The binder covers a surface of the head-to-tail stopper made of β-strands and adjoining loops, where acidic and basic side chains lie among leucines and isoleucines. The binder is an antibody Fv, and residues are numbered sequentially along each chain.

Target sequence: MPDIYDRAKATVARNLAPRSRGGKGLELILRRTTEGEYDPETSGSTGGATIDYEGSGFRESYALKDIDGTLIKHGDFKIMISPVLLNGDDMPRPTTQDIVLFDGETYTINSVDPMDYAGLAVGFYVQARK

Starting design: VH: QVQLQESGPGLVKPSETLSLTCTVSGFPVGDHPNHWVRQAPGKGLEWLGVINRSLDTTYNTPFTSRLTISVDTSKNQFSLKLSSVTAADTAVYYCARLDKTYIDHWGQGTLVTVSS VL: EIVLTQSPDFQSVTPKEKVTITCRASQSVLDLLHWYQQKPDQSPKLLIKHASTLESGIPSRFSGSGSGTDFTLTINSLEAEDAATYYCQQTYSNPFTFGQGTKLEIK

All structures and binding outcomes here are computed predictions, not measurements.

At the start, heavy-chain Asn52, Arg53 and Ser54 of CDR-H2 gather around target Asp103. Salt bridges join heavy-chain Arg53 to target Glu27, heavy-chain Asp56 to target Arg59, and light-chain Asp31 to target Arg31, while CDR-L3 hydrogen-bonds to target Glu105 and Thr106. Each design is made from, and compared with, the best one so far, the incumbent.

Changing light-chain tyrosine 92 to glycine is predicted to impair binding severely. This CDR-L3 tyrosine rests against target Thr106 and hydrogen-bonds to it through its own backbone, whereas the glycine design cannot be placed reliably. Glycine removes the packing surface and may also loosen the loop.

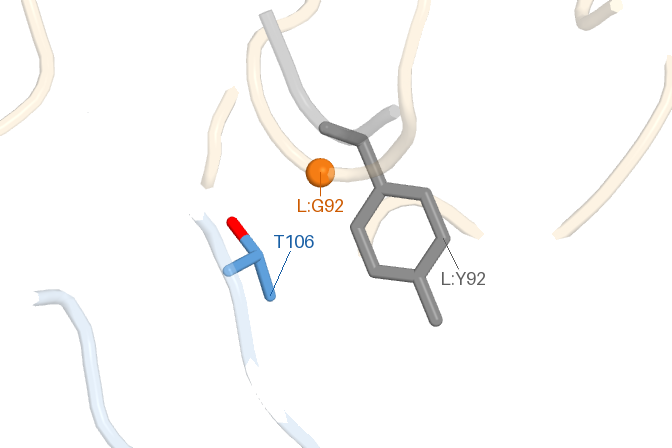
Light-chain tyrosine 92 to glycine beside target Thr106, with the old side chain in gray, the new residue in orange and the target in blue. Here and below, any dashes link polar atoms that lie close in one sampled model; the text counts only contacts that most of the models share.

Heavy-chain lysine 100 to phenylalanine, in CDR-H3, also greatly impairs predicted binding. The lysine only grazes target Glu54 and Gly104, yet its replacement leaves the complex uncertain. A flexible, positive side chain plausibly suits the nearby glutamate better than a rigid, nonpolar ring.

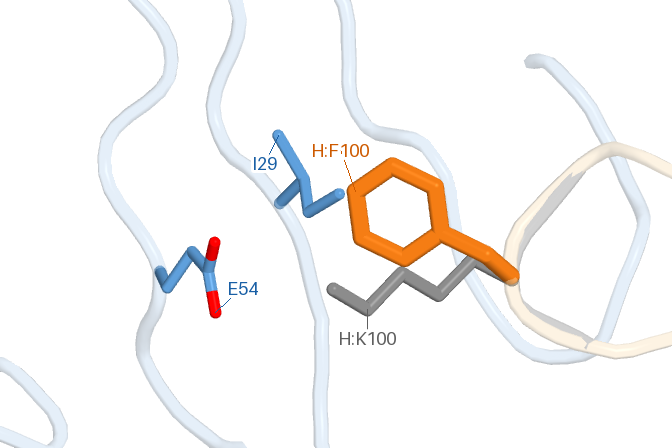
Heavy-chain lysine 100 to phenylalanine, overlaid on the incumbent's pose, with target Ile29 and Glu54.

In CDR-L1, light-chain leucine 32 to tryptophan is expected to impair binding sharply. The leucine lightly brushes target Arg31, Leu101 and Thr106, and with tryptophan no dependable arrangement emerges. The indole may fit poorly in a space suited to a compact, nonpolar side chain.

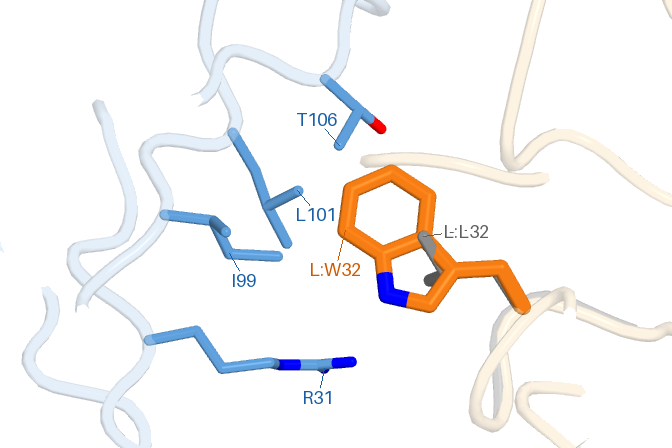
Light-chain leucine 32 to tryptophan, overlaid on the incumbent's pose, with target Arg31, Ile99, Leu101 and Thr106.

Changing light-chain phenylalanine 96 to tyrosine is predicted to improve binding. This CDR-L3 phenylalanine scarcely reaches target Gly104, but tyrosine hydrogen-bonds to that residue's backbone, presumably through the added hydroxyl. Heavy-chain Arg53 gains a salt bridge to target Asp103 and a hydrogen bond to the backbone of target Glu27, and light-chain Asn94 settles against target Glu105. These gains apparently outweigh the hydrogen bonds that heavy-chain Asn52 and Ser54 lose with target Asp103. This design becomes the incumbent.

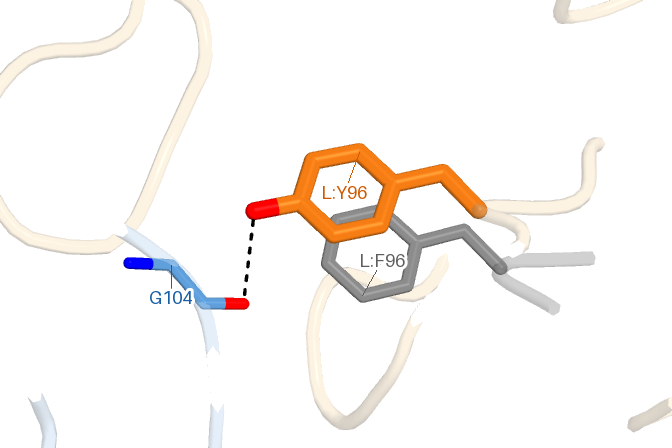
Light-chain phenylalanine 96 to tyrosine beside target Gly104.

Heavy-chain leucine 98 to tyrosine, in CDR-H3, strongly impairs modelled binding. The leucine skims target Asp103 and Gly104, while the tyrosine presses against Gly104. Heavy-chain Asn52 and Ser54 gain hydrogen bonds, but heavy-chain Arg53 loses its newly acquired bonds and heavy-chain Pro33 no longer lies against target Asp103. The larger ring may shift the target loop away from more valuable partners.

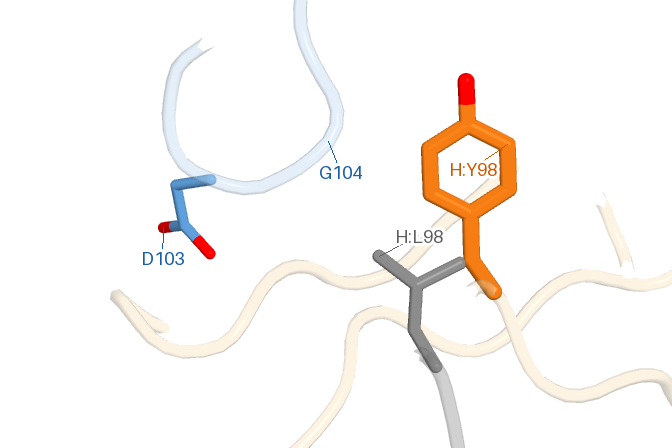
Heavy-chain leucine 98 to tyrosine with target Asp103 and Gly104.

Predicted binding is badly impaired when light-chain leucine 32 changes to glutamine. The incumbent's leucine makes faint contact with target Leu101 and Thr106, and the glutamine design finds no well-defined position. Since glutamine is similar in size, leucine's nonpolar character or branched shape probably matters.

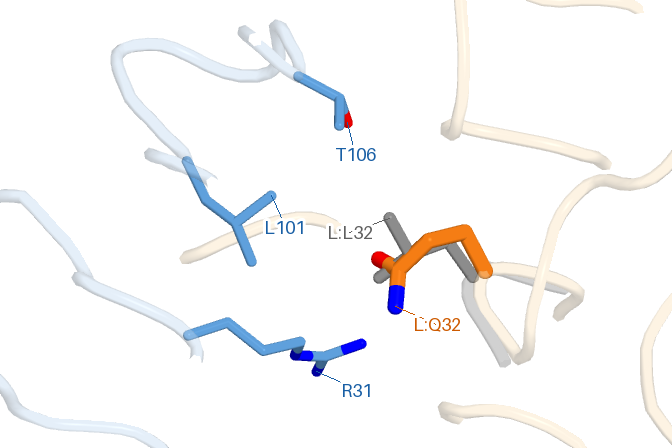
Light-chain leucine 32 to glutamine, overlaid on the incumbent's pose, with target Arg31, Leu101 and Thr106.

Also in CDR-L1, light-chain leucine 30 to phenylalanine is predicted to impair binding greatly. The leucine just reaches target Arg31 and Ile99, whereas the ring makes no consistent contact, and light-chain Asn94 loses its packing against target Glu105. These small changes do not explain so large an effect.

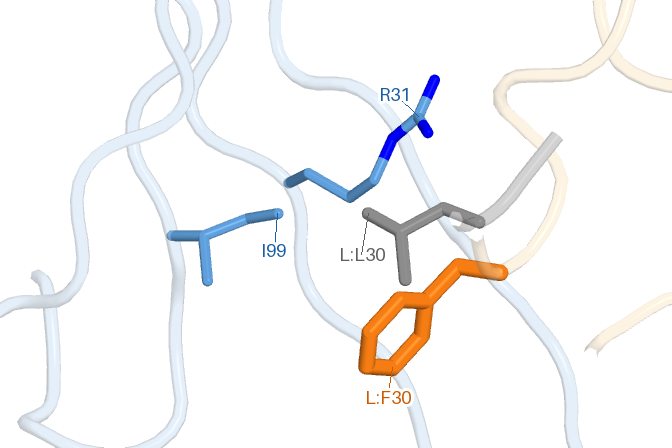
Light-chain leucine 30 to phenylalanine with target Arg31 and Ile99.

The CDR-H2 edit of heavy-chain serine 54 to aspartate severely impairs computed binding. The serine sits at the margins of target Leu26, Arg59 and Asp103, and the aspartate design yields no trustworthy complex. Repulsion from target Asp103 is a likely cause, despite the arginine nearby.

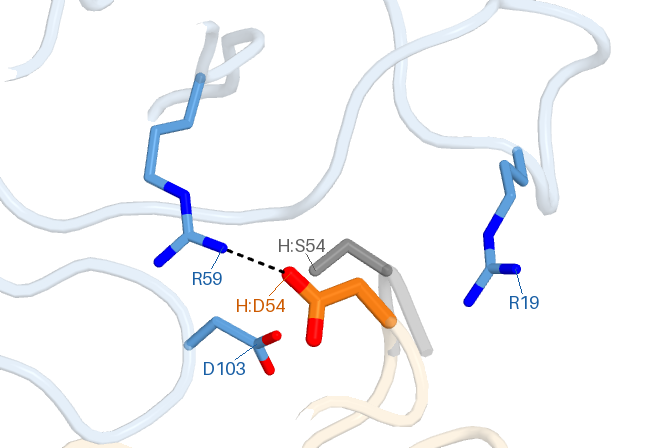
Heavy-chain serine 54 to aspartate with target Arg19, Arg59 and Asp103.

In the same loop, heavy-chain aspartate 56 to glutamate improves predicted binding. Both residues form a salt bridge with target Arg59, so the contacts alone do not show why. The extra methylene may let the charges meet with less strain. The edit is kept alongside light-chain Tyr96 in the new incumbent.

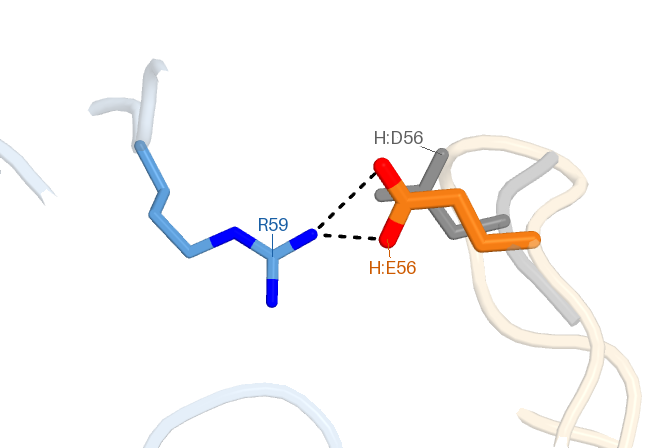
Heavy-chain aspartate 56 to glutamate beside target Arg59.

Heavy-chain aspartate 31 to asparagine, in CDR-H1, leaves predicted binding essentially unchanged. The aspartate has no persistent partner on the target, and the asparagine only brushes target Arg19 and Ser20. Charge seems to matter little at this peripheral position, and the incumbent stands.

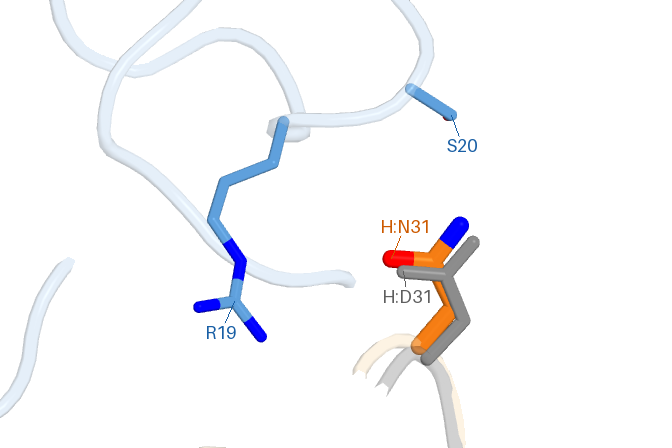
Heavy-chain aspartate 31 to asparagine with target Arg19 and Ser20.

With light-chain serine 93 changed to glutamate, modelled binding stays about the same. This CDR-L3 serine grazes target Glu105, while the glutamate holds no lasting contact and light-chain Asn94 stops packing against Glu105. The new carboxylate may stay clear enough of the target's to cost little. The edit is not kept.

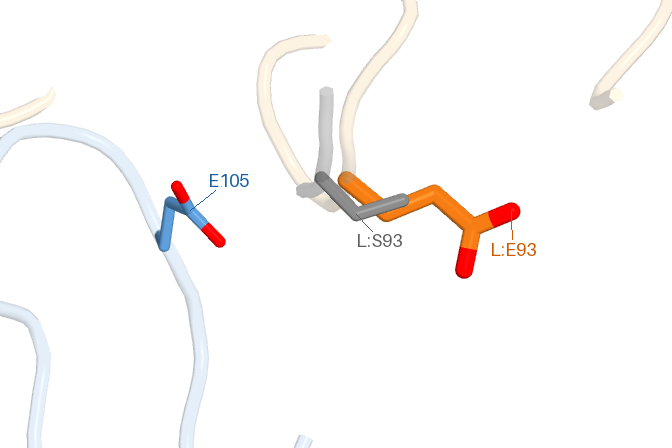
Light-chain serine 93 to glutamate beside target Glu105.

Light-chain tyrosine 92 to leucine is expected to impair binding greatly. Leucine retains the backbone hydrogen bond and packing at target Thr106, and heavy-chain Ser54 regains hydrogen bonds to target Asp103. However, light-chain Asn94 and Tyr96 no longer rest against target Glu105 and Gly104, respectively. Tyrosine's shape may help seat the rest of CDR-L3.

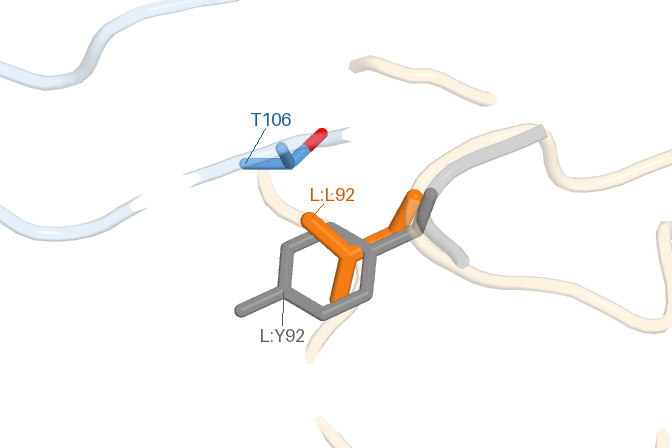
Light-chain tyrosine 92 to leucine beside target Thr106.

Changing light-chain tyrosine 92 to tryptophan impairs predicted binding, though less than leucine does. The contacts with target Thr106 persist and heavy-chain Lys100 now leans on target Ile29, but light-chain Asn94 and Tyr96 lose the same packing. A larger aromatic ring appears to be only a partial substitute.

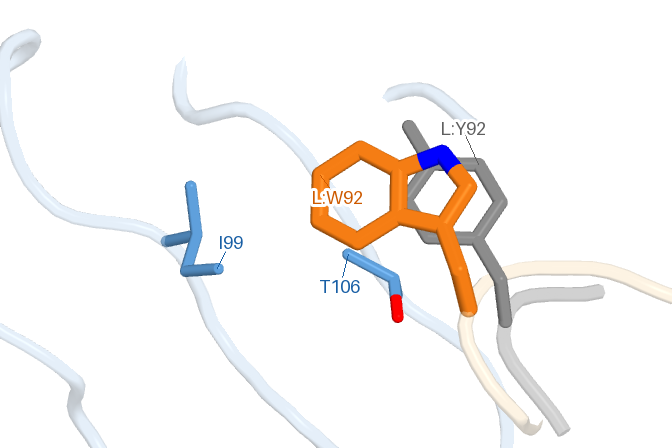
Light-chain tyrosine 92 to tryptophan with target Ile99 and Thr106.

Computed binding is sharply impaired by heavy-chain glutamate 56 to tyrosine. The edit removes the carboxylate that pairs with target Arg59, and the antibody's placement becomes unreliable. Because both aspartate and glutamate support that salt bridge, negative charge is probably what this position needs.

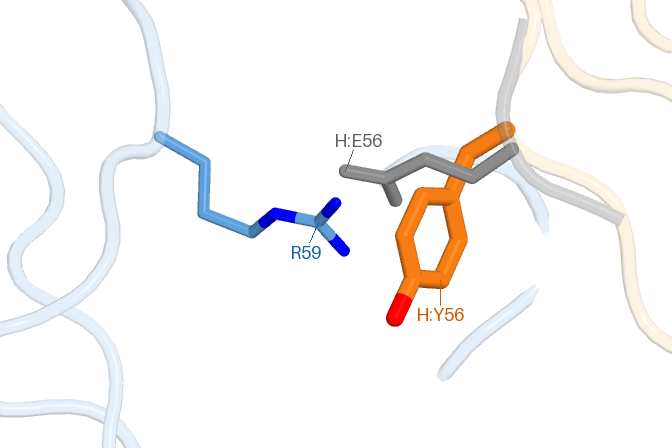
Heavy-chain glutamate 56 to tyrosine, overlaid on the incumbent's pose, with target Arg59.

Light-chain leucine 32 to tyrosine is predicted to impair binding severely. Leucine's glancing contacts with target Arg31, Leu101 and Thr106 give way to a poorly defined complex. Tryptophan, glutamine and tyrosine all fare badly here, suggesting that the site accepts neither added bulk nor polarity.

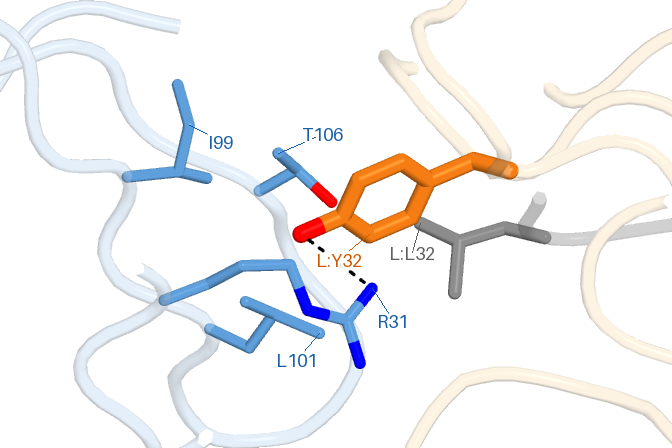
Light-chain leucine 32 to tyrosine with target Arg31, Ile99, Leu101 and Thr106.

The best design overall combines light-chain phenylalanine 96 to tyrosine with heavy-chain aspartate 56 to glutamate. Together the edits are predicted to improve binding greatly over the start, and the interface is modelled with confidence.

Final design: VH: QVQLQESGPGLVKPSETLSLTCTVSGFPVGDHPNHWVRQAPGKGLEWLGVINRSLETTYNTPFTSRLTISVDTSKNQFSLKLSSVTAADTAVYYCARLDKTYIDHWGQGTLVTVSS VL: EIVLTQSPDFQSVTPKEKVTITCRASQSVLDLLHWYQQKPDQSPKLLIKHASTLESGIPSRFSGSGSGTDFTLTINSLEAEDAATYYCQQTYSNPYTFGQGTKLEIK

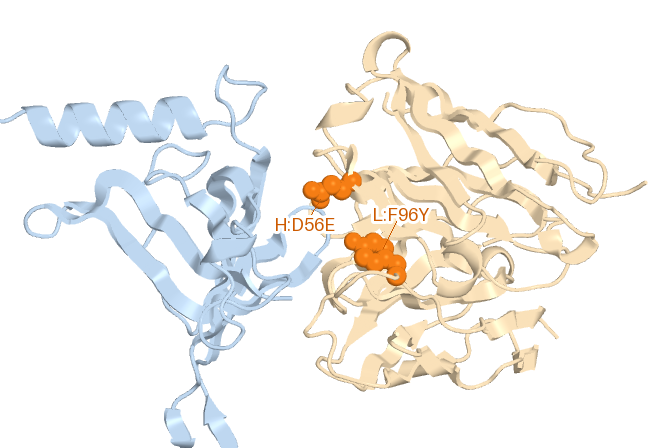
The whole final complex, with the target in pale blue, the binder in pale orange, and light-chain Tyr96 and heavy-chain Glu56 as orange spheres.

The predictions favor a binder that holds the target's Asp103 to Thr106 segment with both chains. Heavy-chain Pro33, Asn52 and Arg53 surround target Asp103, while light-chain Tyr96, Asn94 and Tyr92 combine packing with hydrogen bonds at target Gly104, Glu105 and Thr106, respectively. Of the residues tried, tyrosine is preferred at light-chain 96, where it bonds to the target backbone, and at light-chain 92, where its shape seems to matter.

Around this core, the predictions favor complementary charges: heavy-chain Arg53 and Lys100 opposite target Glu27 and Glu54, light-chain Asp31 opposite target Arg31, and an acid at heavy-chain 56, preferably glutamate, opposite target Arg59. Heavy-chain Thr101 adds packing against target Leu101. They disfavor aromatic replacements at heavy-chain 56, 98 and 100 or light-chain 30 and 32, glutamine in place of light-chain Leu32, and an acid at heavy-chain 54, close to target Asp103. Several of these positions make only slight contact with the target, so a light touch does not mean that a residue is free to change.